# Changing a minibinder against a DUF234 domain-containing protein

The target was a DUF234 domain-containing protein from Thermotogota.

Target sequence: MVKKSYPVTERKGRRNSIYTLNDNFFEFWYRFVFPNKELIDMERIDVVLEEKIKPQMSTYLGNTFEQICREFLIRMNGLGKLPFVFERIGKWWGNNPIKKRQEEIDILAYSRDHALFAECKWQNKKAGLETLERLFERSSFFDFKYKYYAIFSKSGFTSELEEMASHAKNIMLYSTEEIEKA

Starting binder: MPDDDAEYVYVSRRIRDEREERLLEEFVREEGGRVYVYDREDGRVLFLGFPEPRSDREIRRRFREWLRRR

A model of the two together, with the target as the first chain:
């Protein structure tokens, strides 16, 4: 219980961002190696790879990418390079009362009247208008006065999305190259 | 990366009626805005860009007033 509320104020610095990146090795070990130690000890690495790692690899890399994107936004916030300064940031999930299903937002960063809704795409496909539409739909559950949207993509963006974002004040597109430069 | 030369703030609106779509496109154009269309299986989504930030409530109000003037 101490982890939930107490450490946040003491861990606001840039050191928290660096620590998170360094934990990716330990997350891989805990997710794939530790639970399958018996199979590995029996020299059945083929079973671990084919049945434990490969089916979950996309999810694992997506979660890691999401964390990288969140740390990027924290860094940009501290540098004053976002359209507003957020006071809170995290993953959000809740029920969609119309569709009666769980919805989630990879990153919601907000202050009283401003919110940034972000989607993190770790896939071999370009992110397009369908991704933006989902963000707008999910943002409609929130009553912020000013709403901003960001899409992070490993494989880039469709031409139509790039065109739209190029003249948009409230839509930002971030490639992996842009994340690394910050 | 936000660009200070950007001209529009976007919102989205789901459309199930072609007549409403055409009227909305005309309204947005007269307001100095821009429209992008995304087709779904269950209808169409318009991304409406305005030179100034606008809430859903304000857009609906202005659109109704614009309709009455026509």
């Amino acid at each position: 219980m101490v982890k939930k509320s107490y450490p946040v104020t003491e861990r606001k610095g840039r050191r928290n961002s660096i620590y998170t990146l360094n934990d990716n090795f330990f997350e891989f070990w805990y997710r794939f190696v530790f639970p399958n130690k018996e199979l590995i000890d029996m020299e059945r690495i083929d079973v671990v790879l084919e049945e434990k790692i490969k089916p979950q690899m996309s999810t694992y890399l997506g979660n890691t990418f999401e964390q990288i994107c969140r740390e990027f936004l924290i860094r940009m916030n501290g540098l004053g390079k976002l359209p507003f300064v957020f006071e809170r940031i995290g993953k959000w999930w809740g029920n969609n009362p119309i569709k009666k299903r769980q919805e989630e937002i990879d990153i919601l960063a907000y202050s009283r009247d401003h919110a940034l809704f972000a989607e993190c795409k770790w896939q071999n496909k370009k992110a397009g208008l369908e991704t933006l539409e989902r963000l707008f739909e999910r943002s409609s559950f929130f009553d912020f006065k000013y709403k901003y949207y960001a899409i992070f993509s490993k494989s880039g963006f469709t031409s139509e999305l790039e065109e739209m974002a190029s003249h948009a004040k409230n839509i930002m597109l971030y490639s992996t190259e842009e994340i690394e430069k910050a | 990366m936000p660009d200070d030369d950007a001209e529009y703030v976007y919102v989205s609106r789901r459309i199930r009626d072609e007549r409403e779509e055409r009227l909305l496109e005309e309204f947005v154009r007269e307001e100095g805005g821009r429209v992008y269309v995304y087709d779904r299986e269950d209808g169409r989504v318009l991304f409406l860009g305005f030179p100034e930030p606008r809430s859903d409530r304000e857009i609906r109000r202005r659109f109704r007033e614009w309709l009455r003037r026509r």

All structures and outcomes here are model predictions, untested in the lab.

## M1L+P51V

M1L+P51V was evaluated for binding, and the predicted call was strongly unfavorable. In the binder's loops, M1 had only grazed the target, while P51 made a backbone hydrogen bond to target K169. The variant could not be docked reliably, so contacts offered no explanation. The starting binder remained the reference.

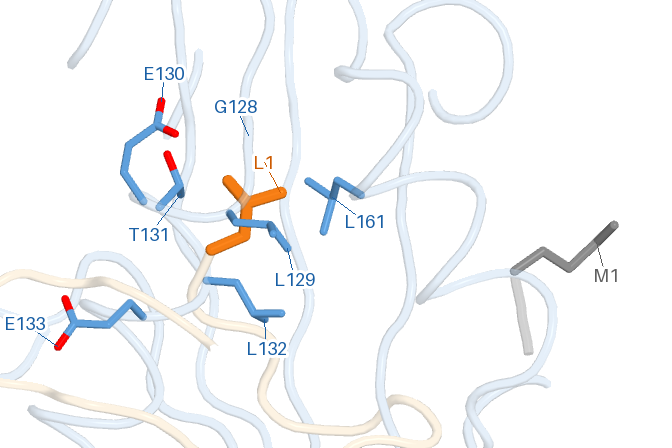
M1L, overlaid on the earlier pose near target L129, E130 and E133, with the old side chain gray, the new one orange and target residues blue. Dashes in these pictures mark polar contacts in a single prediction; a bond that most other predictions lack is treated as absent in the text.

## E7F+E41R

Once E7F+E41R was made, the modelled interaction was strengthened. Binder loop residue E7 had hydrogen-bonded to target H167 through the backbone. F7 instead lay against target Y148, K169 and N170, plausibly because a ring can cover another ring and the greasy stem of a lysine. The pose shifted, and binder A6 took over the backbone bonds to H167 and K169. Position 41 had no lasting contact either way, though its charge reversal may have mattered. This became the reference.

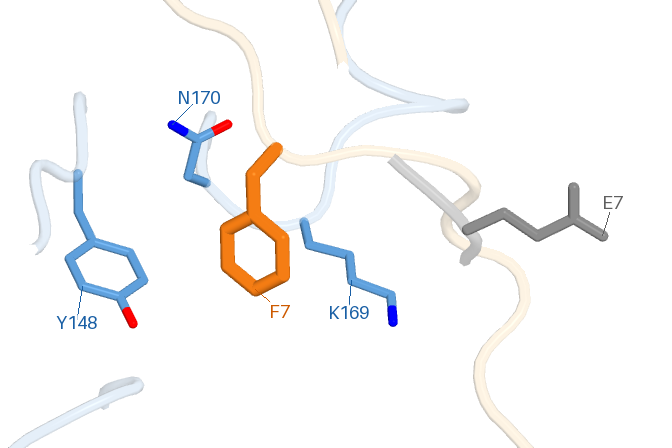
E7F, with the old binder overlaid on the new pose, beside target Y148, K169 and N170.

## V9I+Y36R

The predicted effect of V9I+Y36R on binding was positive. On the binder's second strand, Y36 had touched target M164 and hydrogen-bonded to the backbone of E160. R36 kept M164, formed a salt bridge with E163, and added packing and a hydrogen bond with H167. A long cation probably suited this acidic helix. Binder I9, like the valine before it, only brushed target F136. Both changes were carried forward.

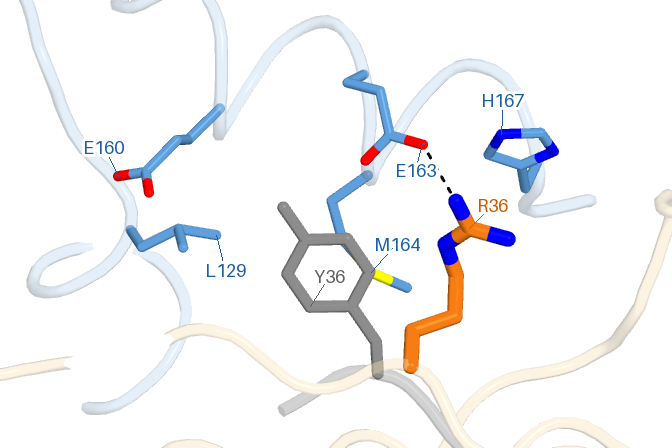
Y36R beside target E160, E163, M164 and H167.

## D5E+F7Y

The call on D5E+F7Y was neutral for predicted binding. In the binder's N-terminal loop, E5 kept the aspartate's contact with target K169 and also reached H167. Y7 sat against K169 and N170 just as F7 had, so the hydroxyl apparently added little. The reference stayed.

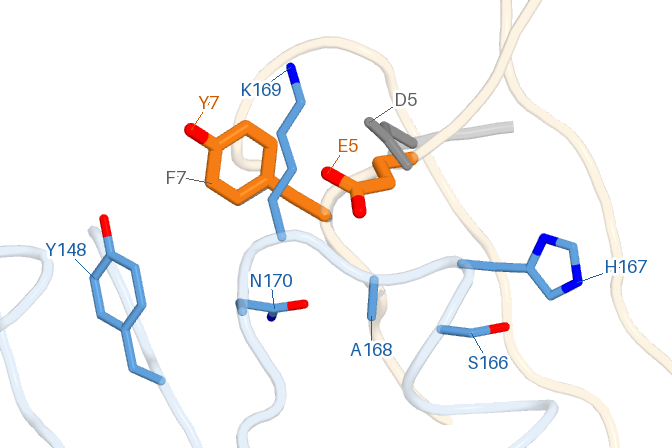
D5E+F7Y beside target H167, K169 and N170.

## F47L+D56G

With F47L+D56G in place, the modelled interaction was badly undermined. F47, on the binder's third strand, had covered target L129, L132, F136 and M164. Leucine reached only F136 and M164, suggesting that it underfilled this hydrophobic patch. Binder D56 had been peripheral and G56 made no stable contact, but glycine could also have loosened its helix. Neither change was kept.

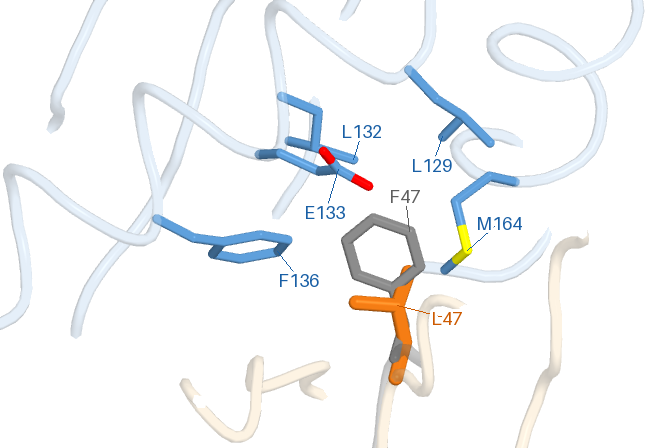
F47L beside target L129, L132, F136 and M164.

## Y8F+R14K

Y8F+R14K had a negative effect on predicted binding. Binder loop residue F8 reproduced the tyrosine's packing with target M164, H167 and A168 and its backbone bond to N170. On the binder's first strand, however, K14 lost the salt bridge from R14 to target E133. That was the likelier cause, since lysine keeps the charge but lacks arginine's reach and broad bonding group. The reference held.

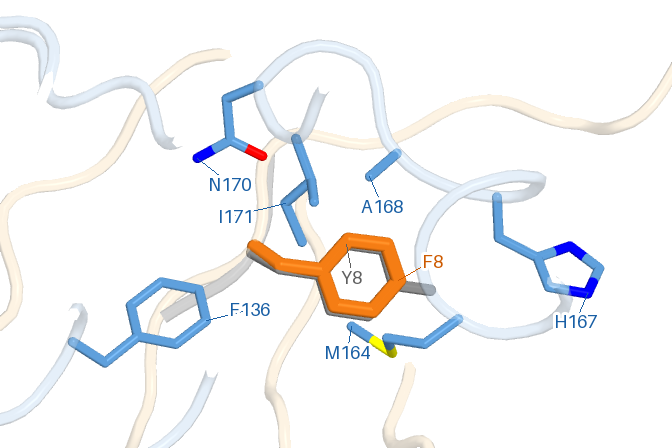
Y8F beside target M164, H167, A168 and N170.

## A6L+Y8N

For A6L+Y8N, the binding prediction was strongly unfavorable. Binder L6 leaned on target K169 but lacked alanine's backbone bonds to H167 and K169. Small, polar N8 held none of the tyrosine's contacts, including those with target M164 and A168. The loop seemed to have lost both backbone pairing and a hydrophobic anchor, and the design was dropped.

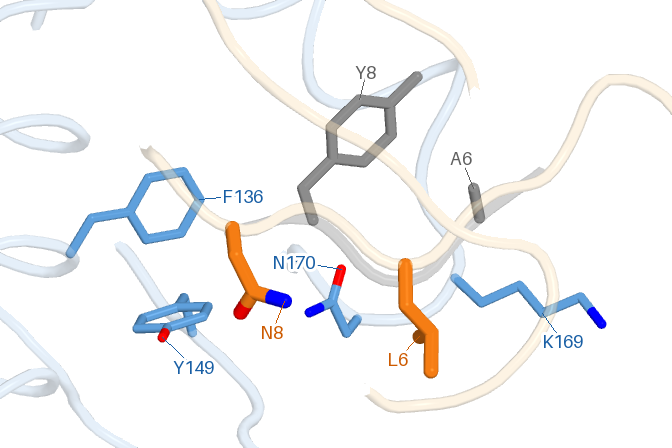
A6L+Y8N, with the old binder overlaid on the new pose, near target F136, Y149, K169 and N170.

## R36E+R57N

After R36E+R57N, the modelled interaction was greatly weakened. Binder E36 lost arginine's links to target E163 and H167 and only skimmed M164, probably repelled by the nearby glutamate. In the binder's second helix, N57 gave up the salt bridge from R57 to target D143. Either loss could have contributed, and the reference stood.

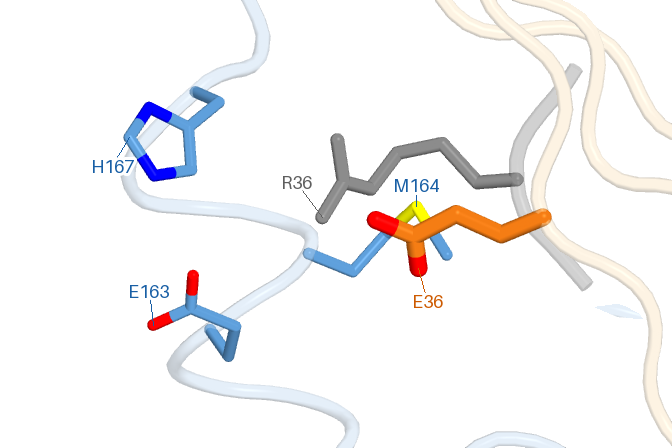
R36E beside target E163, M164 and H167.

## Y10G+R36F

The computed effect of Y10G+R36F on binding was positive. Binder loop residue Y10 had hydrogen-bonded to target E133 and rested on E133, F136 and E137, whereas G10 made only glancing contact. Binder F36 kept the packing against target H167 but lost the E163 salt bridge.

Those losses could not explain a gain, but the pose also moved. Binder F7 replaced A6 as backbone partner of target H167 and K169, and I9 now nestled against F136, M164, H167 and A168. Glycine may have given the loop room to reseat. This became the reference.

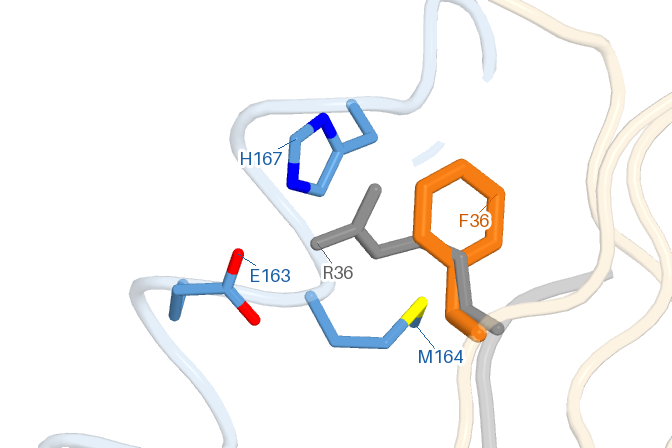
R36F beside target E163, M164 and H167.

## S12Q+Y38F

S12Q+Y38F drew an unfavorable call for predicted binding. On the binder's first strand, serine had hardly reached target E133 and F136, while Q12 pressed on both and hydrogen-bonded to the E133 backbone. On the second strand, F38 still covered target L129, E160 and M164 but lost tyrosine's hydrogen bond to E163. Binder R40 also traded target E160 for E133. The missing hydroxyl was a plausible cost, and the reference stayed.

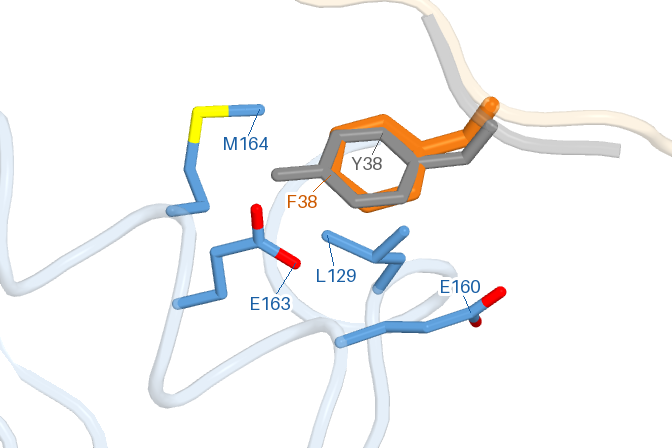
Y38F beside target L129, E160, E163 and M164.

## D5G+R14L

Once D5G+R14L was made, the modelled interaction was undermined. Binder position 5 remained marginal, near target H167. Uncharged L14 lost the salt bridge to target E133, as lysine had, which again pointed to arginine's value there. The pose also shifted, returning the backbone pairing from binder F7 to A6. The changes were discarded.

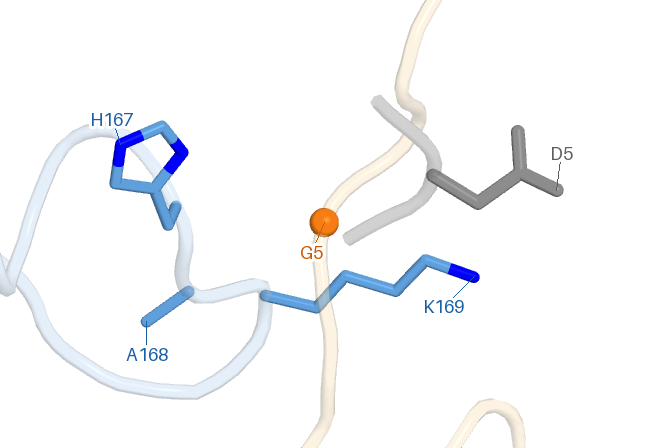
D5G beside target H167, A168 and K169.

## A6T+F36L

The effect of A6T+F36L on predicted binding was strongly negative. Binder A6 had simply rested on target K169, but in a shifted pose T6 took the backbone bonds to H167 and K169 from F7. Binder L36 touched target M164 instead of H167, perhaps because leucine lacks the flat face that phenylalanine and arginine can offer a histidine. The reference was retained.

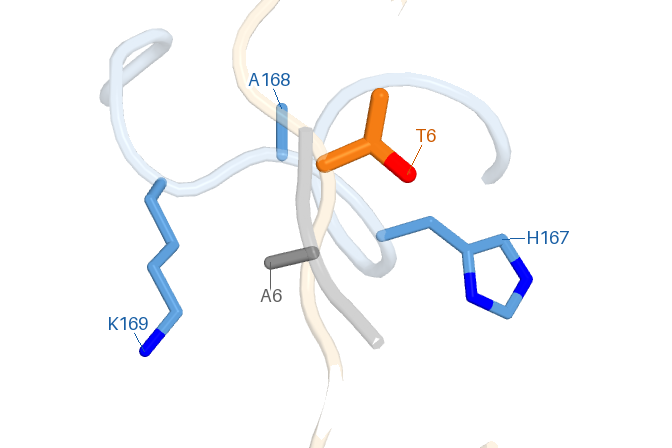
A6T beside target H167, A168 and K169.

## F7L+G10Y

F7L+G10Y was judged strongly unfavorable for predicted binding. Binder L7 preserved the backbone bonds to target H167 and K169, and the restored Y10 only brushed F136 and N170. Nearby, binder I9 lost target F136, Y8 lost Y146, and Y38 lost its hydrogen bond to E163. Tyrosine may have crowded the reseated loop, although the missing ring at position 7 could also have mattered. The reference held.

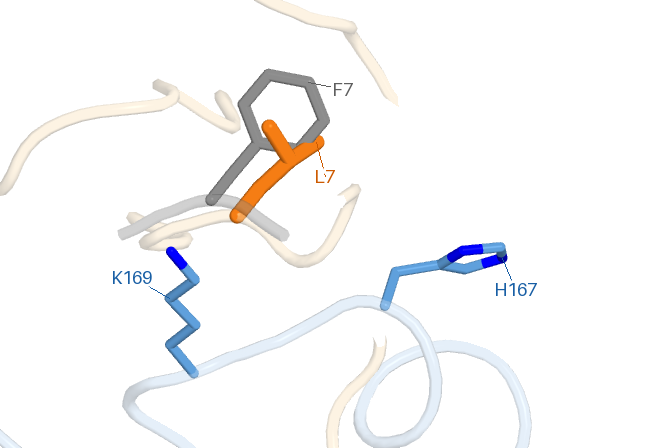
F7L beside target H167 and K169.

## I9V+F36R

With I9V+F36R, the modelled interaction was weakened. Binder I9 had filled the space by target F136, M164, H167 and A168 and made a backbone bond to N170. In the shifted pose, V9 merely grazed F136, and binder F7 lost its backbone pairing. Binder R36 regained the salt bridge to target E163, which apparently did not compensate. Neither change was kept.

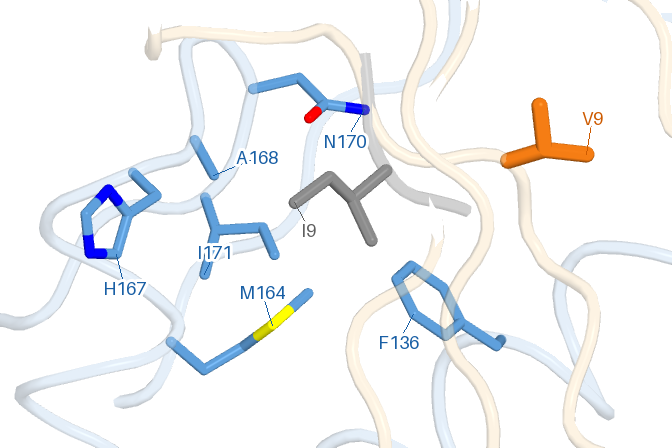
I9V beside target F136, M164, H167 and A168.

## A6F+V45R

A6F+V45R had a strongly negative effect on computed binding. The pose moved, with binder F6 taking the backbone bonds to target H167 and K169 from F7, and binder Y8 leaving target Y146. On the binder's third strand, R45 kept valine's contact with target E133 and added a salt bridge to it. The displaced loop may have outweighed that gain, and the reference stayed.

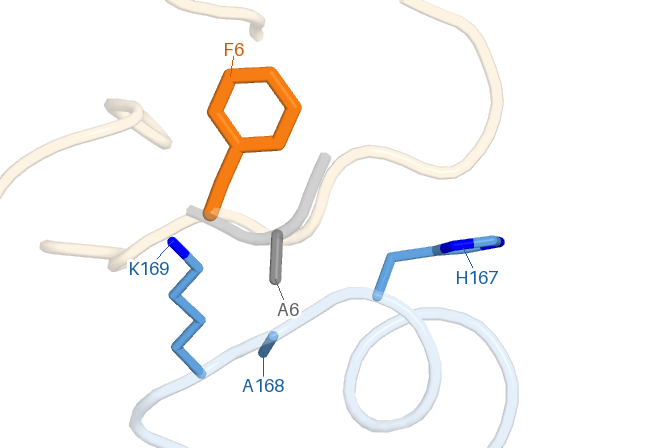
A6F beside target H167, A168 and K169.

## What the predictions favor

The best design carried E7F+V9I+Y10G+Y36F+E41R. It was predicted to bind far better than the starting binder, with a confidently modelled interface.

Final binder: MPDDDAFYIGVSRRIRDEREERLLEEFVREEGGRVFVYDRRDGRVLFLGFPEPRSDREIRRRFREWLRRR

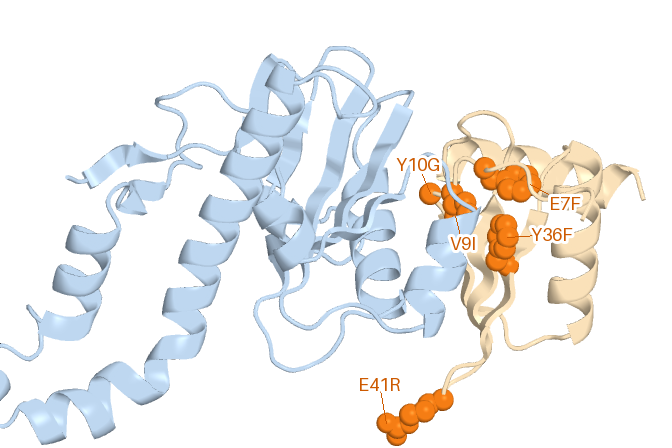
The final complex, with the target pale blue, the binder pale orange and side chains that differ from the start as orange spheres.

Because changes came in pairs, the preferences at individual positions are inferences. The predictions favored covering the target's hydrophobic patch around L129, L132, F136 and M164, with phenylalanine at binder position 47 and isoleucine at 9. They also favored a binder loop paired through its backbone with target H167 and K169, with alanine at 6, aromatics at 7 and 8, and glycine at 10.

For the surrounding glutamates, the preferred partners were binder R14 for target E133, binder Y38 for E163, and binder R40 for E130 and E160. Binder position 36 did best with a flat group against target H167, either arginine or, alongside G10, phenylalanine.

The changes to avoid were those seen in designs with weaker predicted binding: larger residues at binder position 6, asparagine at 8, glutamate or leucine at 36, leucine at 47, and loss of R14 or the Y38 hydroxyl. An added salt bridge did not guarantee a predicted gain when the loop moved as well.